# Substitutions in an antibody Fv modelled against a sulfur carrier protein

The target was the molybdopterin synthase sulfur carrier subunit from Archaea.

Target sequence: MRVRIRYFGRFAVEIGKFSEEIEIPDNSRVRDLIRILSERYPSLKDEVIEVSMNGNYVDDDSPINREISIFPPISGG

Starting Fv, numbered sequentially along each chain: VH: QVQLVESGGGLVKPGGSLRLSCAASGFTFKPSLMNWVRQAPGKGLEWVGRILTNDDTATTDHAAPVKGRFAISRDDSENTLYLQMNSLKTEDTAVYYCTTPSGDDDYDYYGGEDVWGQGTMVTVSS VL: DIQMTQSPSSLSASVGDRVTITCRAGQSIIHMLNWYQQKPGKAPKLLIYAARLLQSGVPSRFSGSGSGTDFTLTISSLQREDFATYYCQQDVEYTSFGGGTKVEIK

Modelled complex:
């Protein structure tokens, strides 16, 4: 399946892209995508990553839709 | 003491060209993400475009009204952002700001433009 | 582009009043909404980012709320220095600003 990934905050800077499309296995979950991205972009391996789909926060077990956004936690501190 | 300073504004005829500069100073690290935002007299804020640079790449995006006419670039050896404006129209008349979400700390990007220059005025008139 | 509709376009208020400004996005922007204050002849100043987080140095009388499509900026007790124009900004699909809300002294 093809998925569009949007990168926010320091992730966009570290990765050097605002978005990209990638091919991932069918029936992938959010945790599977995060693993794939962390292998592709080593700067993500030690990050806490928040995820949304269709404007809503999602958890690691959520099935992937056609578009997903990743960003650092918005709580400073 | 982070600072952005725009320059290069002025009066230009429709169809003309102008190049704006934005000098960045006082940052611990060079800002990687920078924007241009404009404001027509008596009007609201309008995003013009952005540049994202890292060690090996630069990525630019432009707002639809200026795509193909404006180009954003950055000098690697200087902390200077540029906006090349071609085929200028009267609706391009505005104060142009350069902005960055990066404050004193590089990559402390949570959203929102933390640093703004004072702006430079561009007037496109016959 | 995501359309940002800001209301009201202007309001009159007195010192000490509670002021509420709203911003509606044409589609969900999660929490990717920022609020700015602009005084005449000055560059905008970031007040609130990520819908609800207060920028350093901004007085606690300013607060933000909302997620998805409906967002609110609240000034709990308006001060003389708060008479300005306020803008919201979405940061999901490139970026765009609301039309602004001018807060005037009554």
């Amino acid at each position: 399946m093809r998925v569009r990934i949007r990168y926010f905050g320091r992730f966009a800077v570290e990765i050097g892209k605002f978005s990209e499309e990638i091919e991932i296995p069918d029936n992938s979950r959010v945790r599977d995508l995060i693993r794939i991205l962390s292998e592709r972009y080593p700067s993500l391996k030690d990050e806490v990553i928040e995820v949304s789909m269709n404007g809503n926060y999602v958890d690691d077990d959520s099935p992937i839709n056609r578009e997903i956004s990743i960003f650092p936690p918005i709580s400073g501190g | 003491q982070v600072q952005l300073v725009e320059s290069g504004g002025g009066l230009v005829k429709p169809g003309g060209s102008l190049r704006l500069s934005c000098a960045a100073s006082g940052f611990t690290f060079k800002p990687s993400l920078m924007n241009w935002v404009r404001q027509a007299p008596g009007k609201g804020l309008e995003w013009v475009g952005r540049i994202l640079t890292n060690d090996d790449t630069a990525t630019t995006d432009h707002a639809a009204p200026v795509k193909g006419r404006f180009a954003i670039s950055r000098d690697d050896s200087e902390n200077t952002l540029y906006l090349q404006m071609n085929s200028l129209k009267t609706e391009d008349t505005a104060v142009y700001y350069c902005t960055t979400p990066s404050g004193d700390d590089d990559y402390d990007y949570y959203g929102g433009e933390d640093v703004w220059g004072q702006g430079t005025m561009v007037t496109v008139s016959s | 582009d995501i359309q940002m509709t800001q209301s009201p376009s202007s309001l009159s208020a007195s010192v000490g009043d509670r002021v509420t400004i709203t911003c509606r996005a044409g589609q969900s922007i999660i929490h990717m909404l920022n609020w700015y204050q602009q005084k005449p002849g000055k560059a905008p100043k970031l007040l609130i980012y990520a819908a609800r987080l207060l920028q350093s140095g901004v007085p606690s009388r300013f607060s933000g709320s909302g997620s998805g499509t409906d967002f609110t900026l609240t000034i709990s007790s308006l001060q003389r220095e708060d008479f300005a124009t306020y803008y919201c900004q979405q940061d999901v699909e490139y970026t765009s600003f609301g039309g602004g809300t001018k807060v005037e002294i009554k």

All structures and binding effects described here were predicted by computation, and none was measured experimentally.

## 1. Heavy-chain L33F/R50K with light-chain M32Y

The first candidate changed heavy-chain L33 and R50, both of which lay against target F18, and light-chain M32, which touched target F8 and F71. Swapping in L33F/R50K and M32Y left predicted binding about the same, so the starting design remained the parent sequence.

All three positions kept their partners, while F33 also reached target V13 and Y32 reached target G9. Losses elsewhere, including the hydrogen bond from light-chain H31 to target Y57, may have offset these gains.

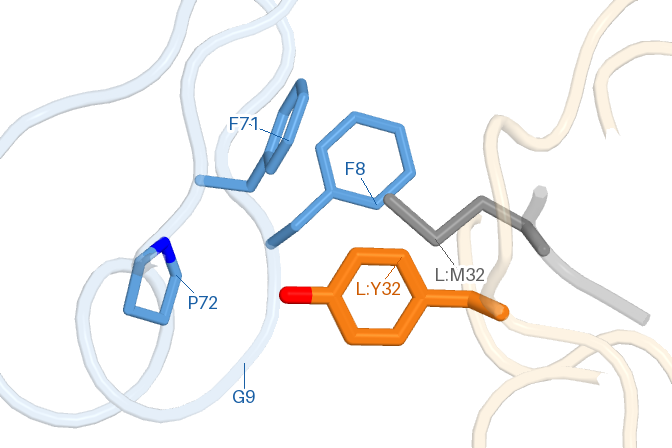
Light-chain M32Y, with the old side chain in gray, the new one in orange and target F8, G9, F71 and P72 in blue. The close-ups each come from a single predicted structure, whose polar contacts are dashed; the text goes by what most predictions agree on, which may be fewer bonds.

## 2. Light-chain L53Y

Light-chain L53, in CDR-L2, rested on target I74. With L53Y, the modelled binder held the target about as firmly as the parent sequence, which was retained.

The tyrosine kept I74 and extended to target G76, and light-chain V92 gained packing against target R6. Either side chain apparently covered I74 adequately.

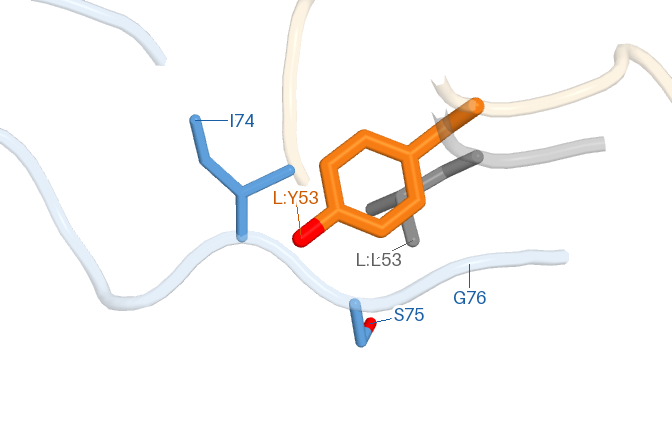
Light-chain L53Y beside target I74, S75 and G76.

## 3. Light-chain Y94T

Light-chain Y94, in CDR-L3, had no persistent contact with the target. According to the prediction, the Y94T variant bound much like the parent sequence, and it was not adopted.

Threonine also found no partner, which probably explained the tolerance. A new contact between heavy-chain Y107 and target R10 brought no evident benefit.

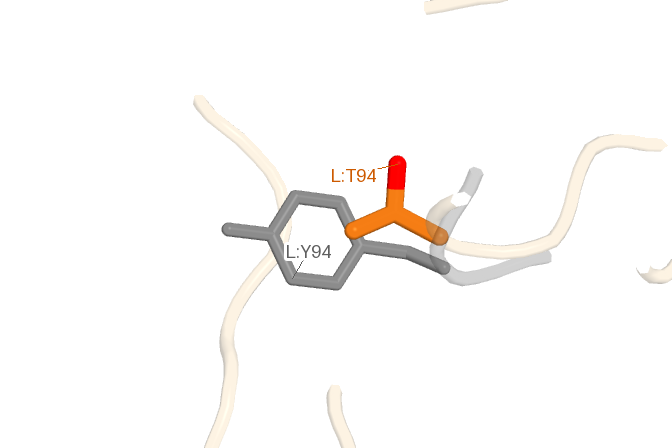
Light-chain Y94T, with no target residue near enough to be drawn.

## 4. Light-chain H31I

Light-chain H31, in CDR-L1, hydrogen-bonded to target Y57 and packed against Y57, F71 and I74. When the binder took on H31I, its predicted engagement was preserved, and the parent sequence stayed unchanged.

Isoleucine, whose side chain cannot form hydrogen bonds, kept only I74. Contacts gained elsewhere, including a hydrogen bond from heavy-chain T59 to the backbone of target G16, may have compensated.

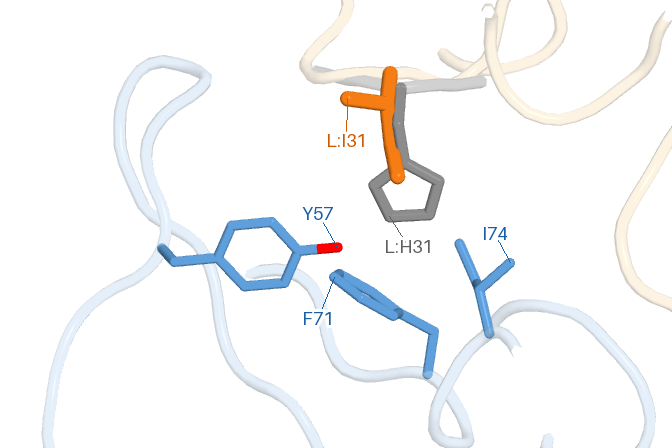
Light-chain H31I with target Y57, F71 and I74.

## 5. Heavy-chain T59I

Heavy-chain T59, in CDR-H2, only grazed target G16 and F18. T59I was expected to leave binding essentially as it was and was not carried forward.

Isoleucine brushed the same residues and target K17. The position seemed too peripheral for a more hydrophobic side chain to bury much surface.

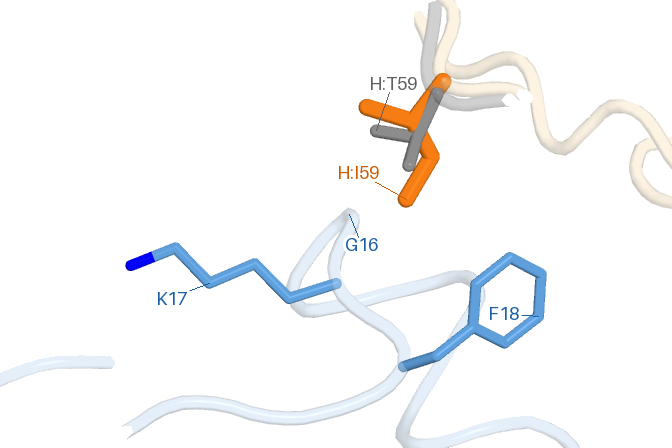
Heavy-chain T59I near target G16, K17 and F18.

## 6. Light-chain V92F

Light-chain V92, in CDR-L3, formed a hydrogen bond through its backbone to target R6. Swapping in V92F produced a far stronger predicted binder, which became the parent sequence.

Phenylalanine packed against target F8, and the hydrogen bond was no longer seen. The larger ring probably reached a nonpolar surface that valine had left uncovered, and pairing the two aromatic side chains appeared to outweigh the lost bond.

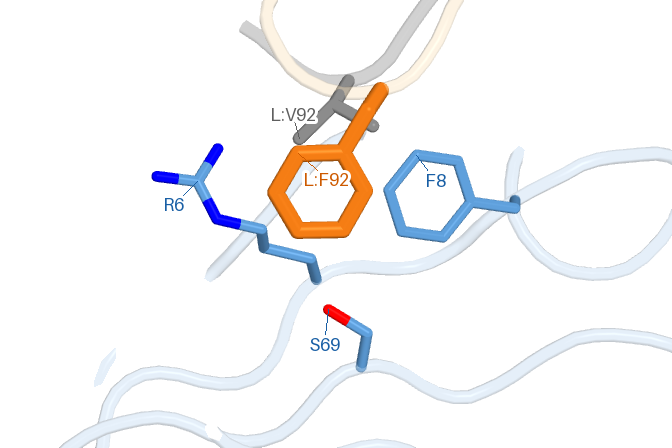
Light-chain V92F with target R6, F8 and S69.

## 7. Heavy-chain L52N

Heavy-chain L52, in CDR-H2, sat against target V13, G16, K17 and F18, where a helix gives way to a loop. With L52N, the modelled binder held the target far less firmly, and the substitution was dropped.

Asparagine hydrogen-bonded to the backbone of target A12 and kept G16 and F18, but lost V13 and K17. Although similar to leucine in size, the polar amide was probably a poor replacement for its hydrophobic packing.

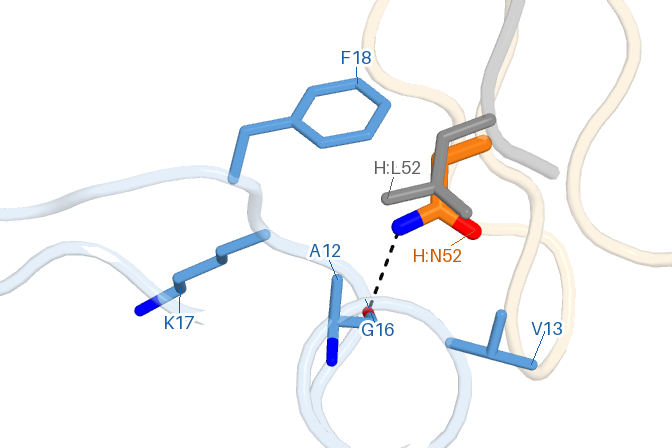
Heavy-chain L52N with target A12, V13, G16, K17 and F18.

## 8. Heavy-chain L52Q/T59H/Y109I

In the parent sequence, heavy-chain L52 covered target V13 and G16 to F18, heavy-chain T59 skimmed G16 and F18, and Y109 in CDR-H3 lay on target G9. According to the prediction, the L52Q/T59H/Y109I variant bound far worse, and it was set aside.

The complex could not be modelled reliably, so no new contacts could be assigned. Another polar residue at position 52 was a plausible cause, given L52N, but the three substitutions were not separated.

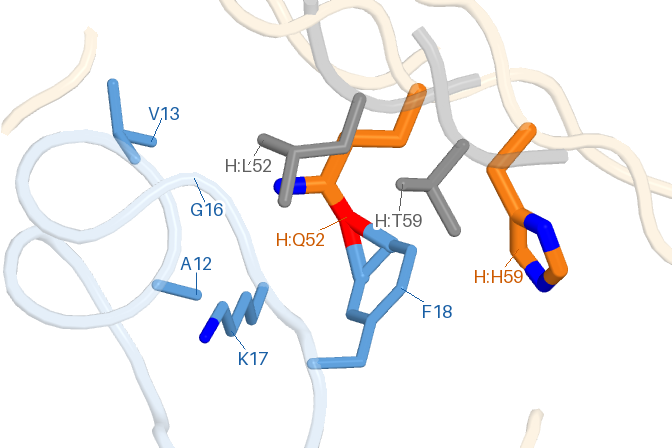
Heavy-chain L52Q/T59H with target A12, V13, G16, K17 and F18.

## 9. Light-chain H31R

At this stage, light-chain H31 hydrogen-bonded to target Y57 and touched F71 and I74. When the binder took on H31R, its predicted engagement was impaired, so histidine was retained.

Arginine kept only I74. Isoleucine had done the same without penalty in the earlier parent sequence, so the lost contacts alone did not explain the result. Arginine's charge or length may have suited this largely nonpolar patch poorly, and the gains elsewhere seen with H31I did not recur.

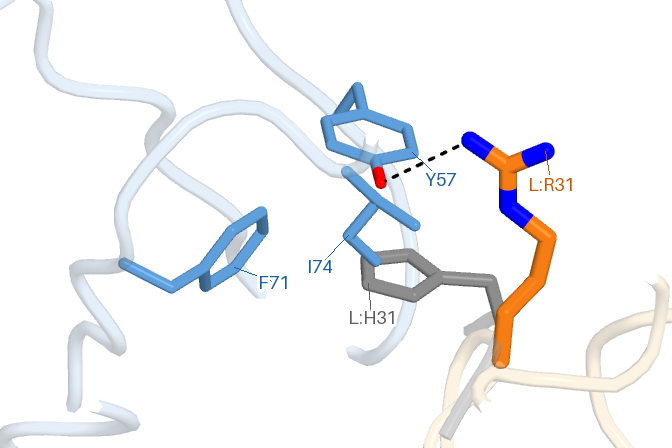
Light-chain H31R beside target Y57, F71 and I74.

## 10. Light-chain F92I

Light-chain F92 lay against target F8. F92I was expected to weaken binding greatly, and phenylalanine stayed in the parent sequence.

Isoleucine still touched F8, so contact alone was evidently insufficient. Both valine and isoleucine fared much worse than phenylalanine, suggesting that a broad aromatic ring fitted this site better than a branched aliphatic group.

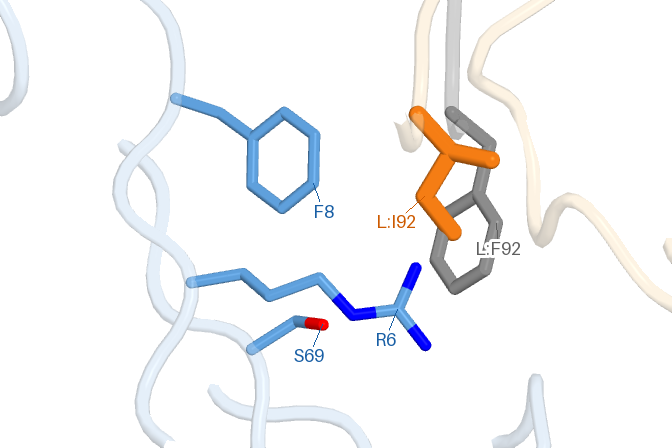
Light-chain F92I with target R6, F8 and S69.

## 11. Heavy-chain Y109V

Heavy-chain Y109 rested on target G9. Swapping in Y109V gave a candidate predicted to bind about as well as the parent sequence, which was kept.

Valine made only glancing contact with target G9 and R10, while neighbouring heavy-chain Y110 gained target I74. The ring at position 109 therefore appeared dispensable.

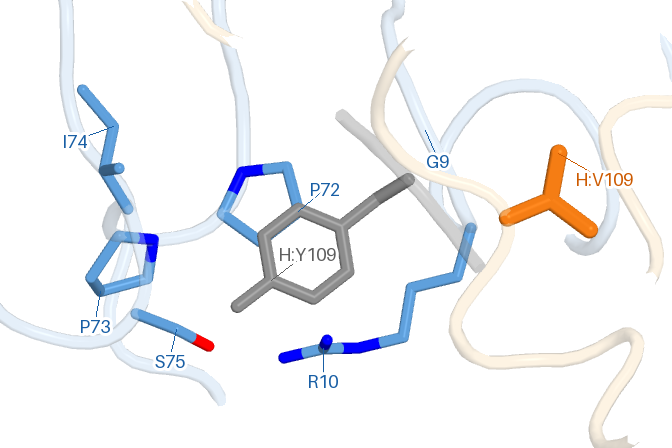
Heavy-chain Y109V with target G9, R10 and P72 to S75.

## 12. Heavy-chain R50K

Heavy-chain R50, in CDR-H2, lay against target F18 and was now substituted alone. With R50K, the modelled binder held the target about as firmly, and arginine was retained.

Lysine kept F18, probably because both side chains offer a positive charge on a long aliphatic stem. Added contacts from heavy-chain D61, Y109 and Y110 to target F18, V13 and I74, respectively, brought no clear advantage.

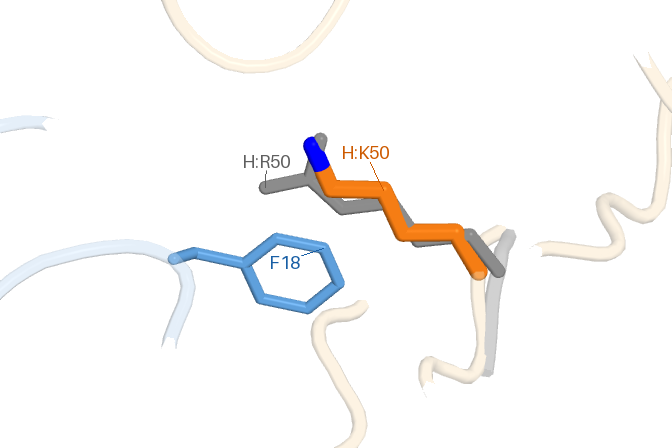
Heavy-chain R50K beside target F18.

## 13. Heavy-chain N54K/Y107K/Y109G

Heavy-chain N54, in CDR-H2, lightly touched target V13, I15 and G16, while Y107 and Y109 in CDR-H3 lay against target R10 and G9, respectively. According to the prediction, the N54K/Y107K/Y109G variant bound better, and it became the parent sequence.

K54 hydrogen-bonded to the backbone of target E14 and packed along E14, I15 and G16. K107 had no lasting contact, and G109 formed a backbone-to-backbone hydrogen bond with target R10. Lysine may have suited the exposed carbonyls at the helix end, and glycine may have let CDR-H3 approach more closely, but no single substitution could be credited.

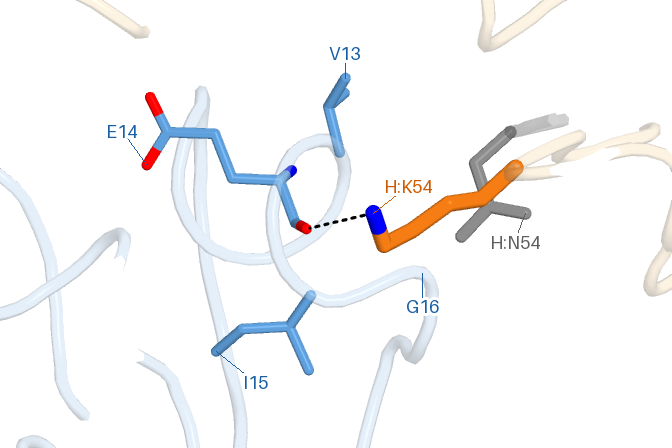
Heavy-chain N54K with target V13, E14, I15 and G16.

## 14. Heavy-chain D106Y

Heavy-chain D106, in CDR-H3, had no consistent partner on the target. When the binder took on D106Y, its predicted engagement was enhanced, and the substitution joined the parent sequence.

Tyrosine packed against target G9, R10 and V13, and its backbone hydrogen-bonded to R10. The ring probably covered the start of the helix as the short, charged aspartate could not, outweighing the contact lost between heavy-chain L52 and target V13.

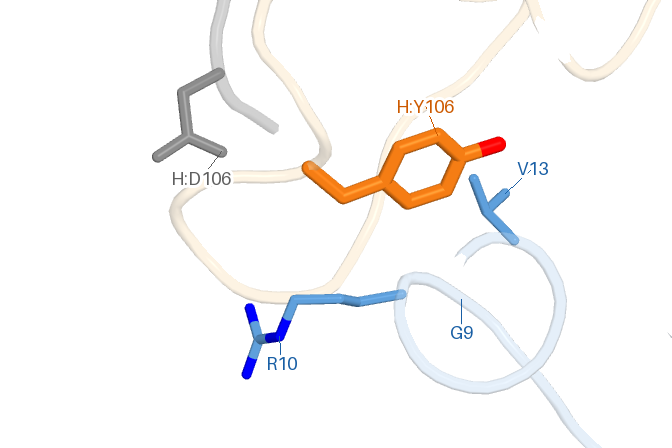
Heavy-chain D106Y with target G9, R10 and V13, the old binder superimposed on the new pose.

## 15. Heavy-chain D108T/G111V with light-chain I30V

In CDR-H3, heavy-chain D108 grazed target R10 and P73, and heavy-chain G111 had no stable contact. Light-chain I30, in CDR-L1, packed against target Y57 and F71. Together, D108T/G111V and I30V were expected to weaken binding and were not adopted.

T108 brushed only R10, V111 found no partner, and V30 kept Y57 but exchanged F71 for target G55. Heavy-chain K54 and Y110 gained contacts, whereas heavy-chain Y106 lost target G9 and light-chain R52 lost target I74. Either the shorter side chain at position 30 or a reshaped CDR-H3 could have been responsible.

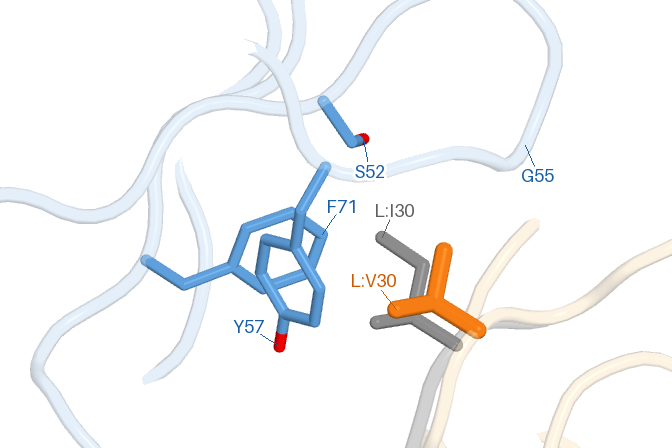
Light-chain I30V with target S52, G55, Y57 and F71.

## The resulting design and the target's preferences

Candidate 14 was the best overall, carrying light-chain V92F and heavy-chain N54K/D106Y/Y107K/Y109G. It was predicted to bind far better than the starting design, and its interface was modelled with confidence.

Final Fv: VH: QVQLVESGGGLVKPGGSLRLSCAASGFTFKPSLMNWVRQAPGKGLEWVGRILTKDDTATTDHAAPVKGRFAISRDDSENTLYLQMNSLKTEDTAVYYCTTPSGDDYKDGYGGEDVWGQGTMVTVSS VL: DIQMTQSPSSLSASVGDRVTITCRAGQSIIHMLNWYQQKPGKAPKLLIYAARLLQSGVPSRFSGSGSGTDFTLTISSLQREDFATYYCQQDFEYTSFGGGTKVEIK

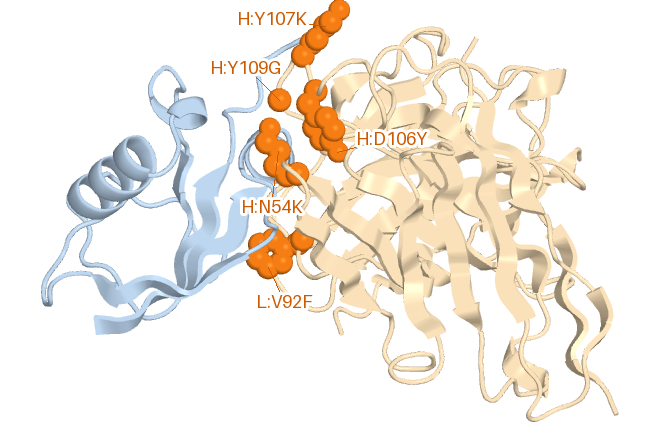
The final complex, with the target in pale blue, the binder in pale orange and side chains that differ from the start as orange spheres.

On the light-chain side, the predictions favored nonpolar cover for target F8, F71 and I74. The clearest preference was for an aromatic ring at light-chain position 92, facing F8. Light-chain I30, H31, M32, R52 and L53 covered the rest of this patch. Polar contacts bordered it: light-chain E93 formed a salt bridge with target R6, and light-chain S28, H31 and R52 hydrogen-bonded to target G55, Y57 and S75, respectively.

On the heavy-chain side, they favored hydrophobic L52 against the target's G16 to F18 loop, where heavy-chain L33 and either arginine or lysine at position 50 also met F18. They further favored tyrosine at position 106 against the helix, and K54/K107/G109 as a set. G109 kept its backbone bond to target R10 in the final model, whereas K54 retained only its contact with target G16. Heavy-chain Y110 engaged target P72 and I74.

The predictions argued against a polar amide at heavy-chain position 52, valine or isoleucine at light-chain position 92, arginine at light-chain position 31, and heavy-chain D108T/G111V combined with light-chain I30V. Extra contacts alone often made little difference, and the single substitutions that improved predicted binding each placed an aromatic ring against target surface that the previous side chain had not packed against.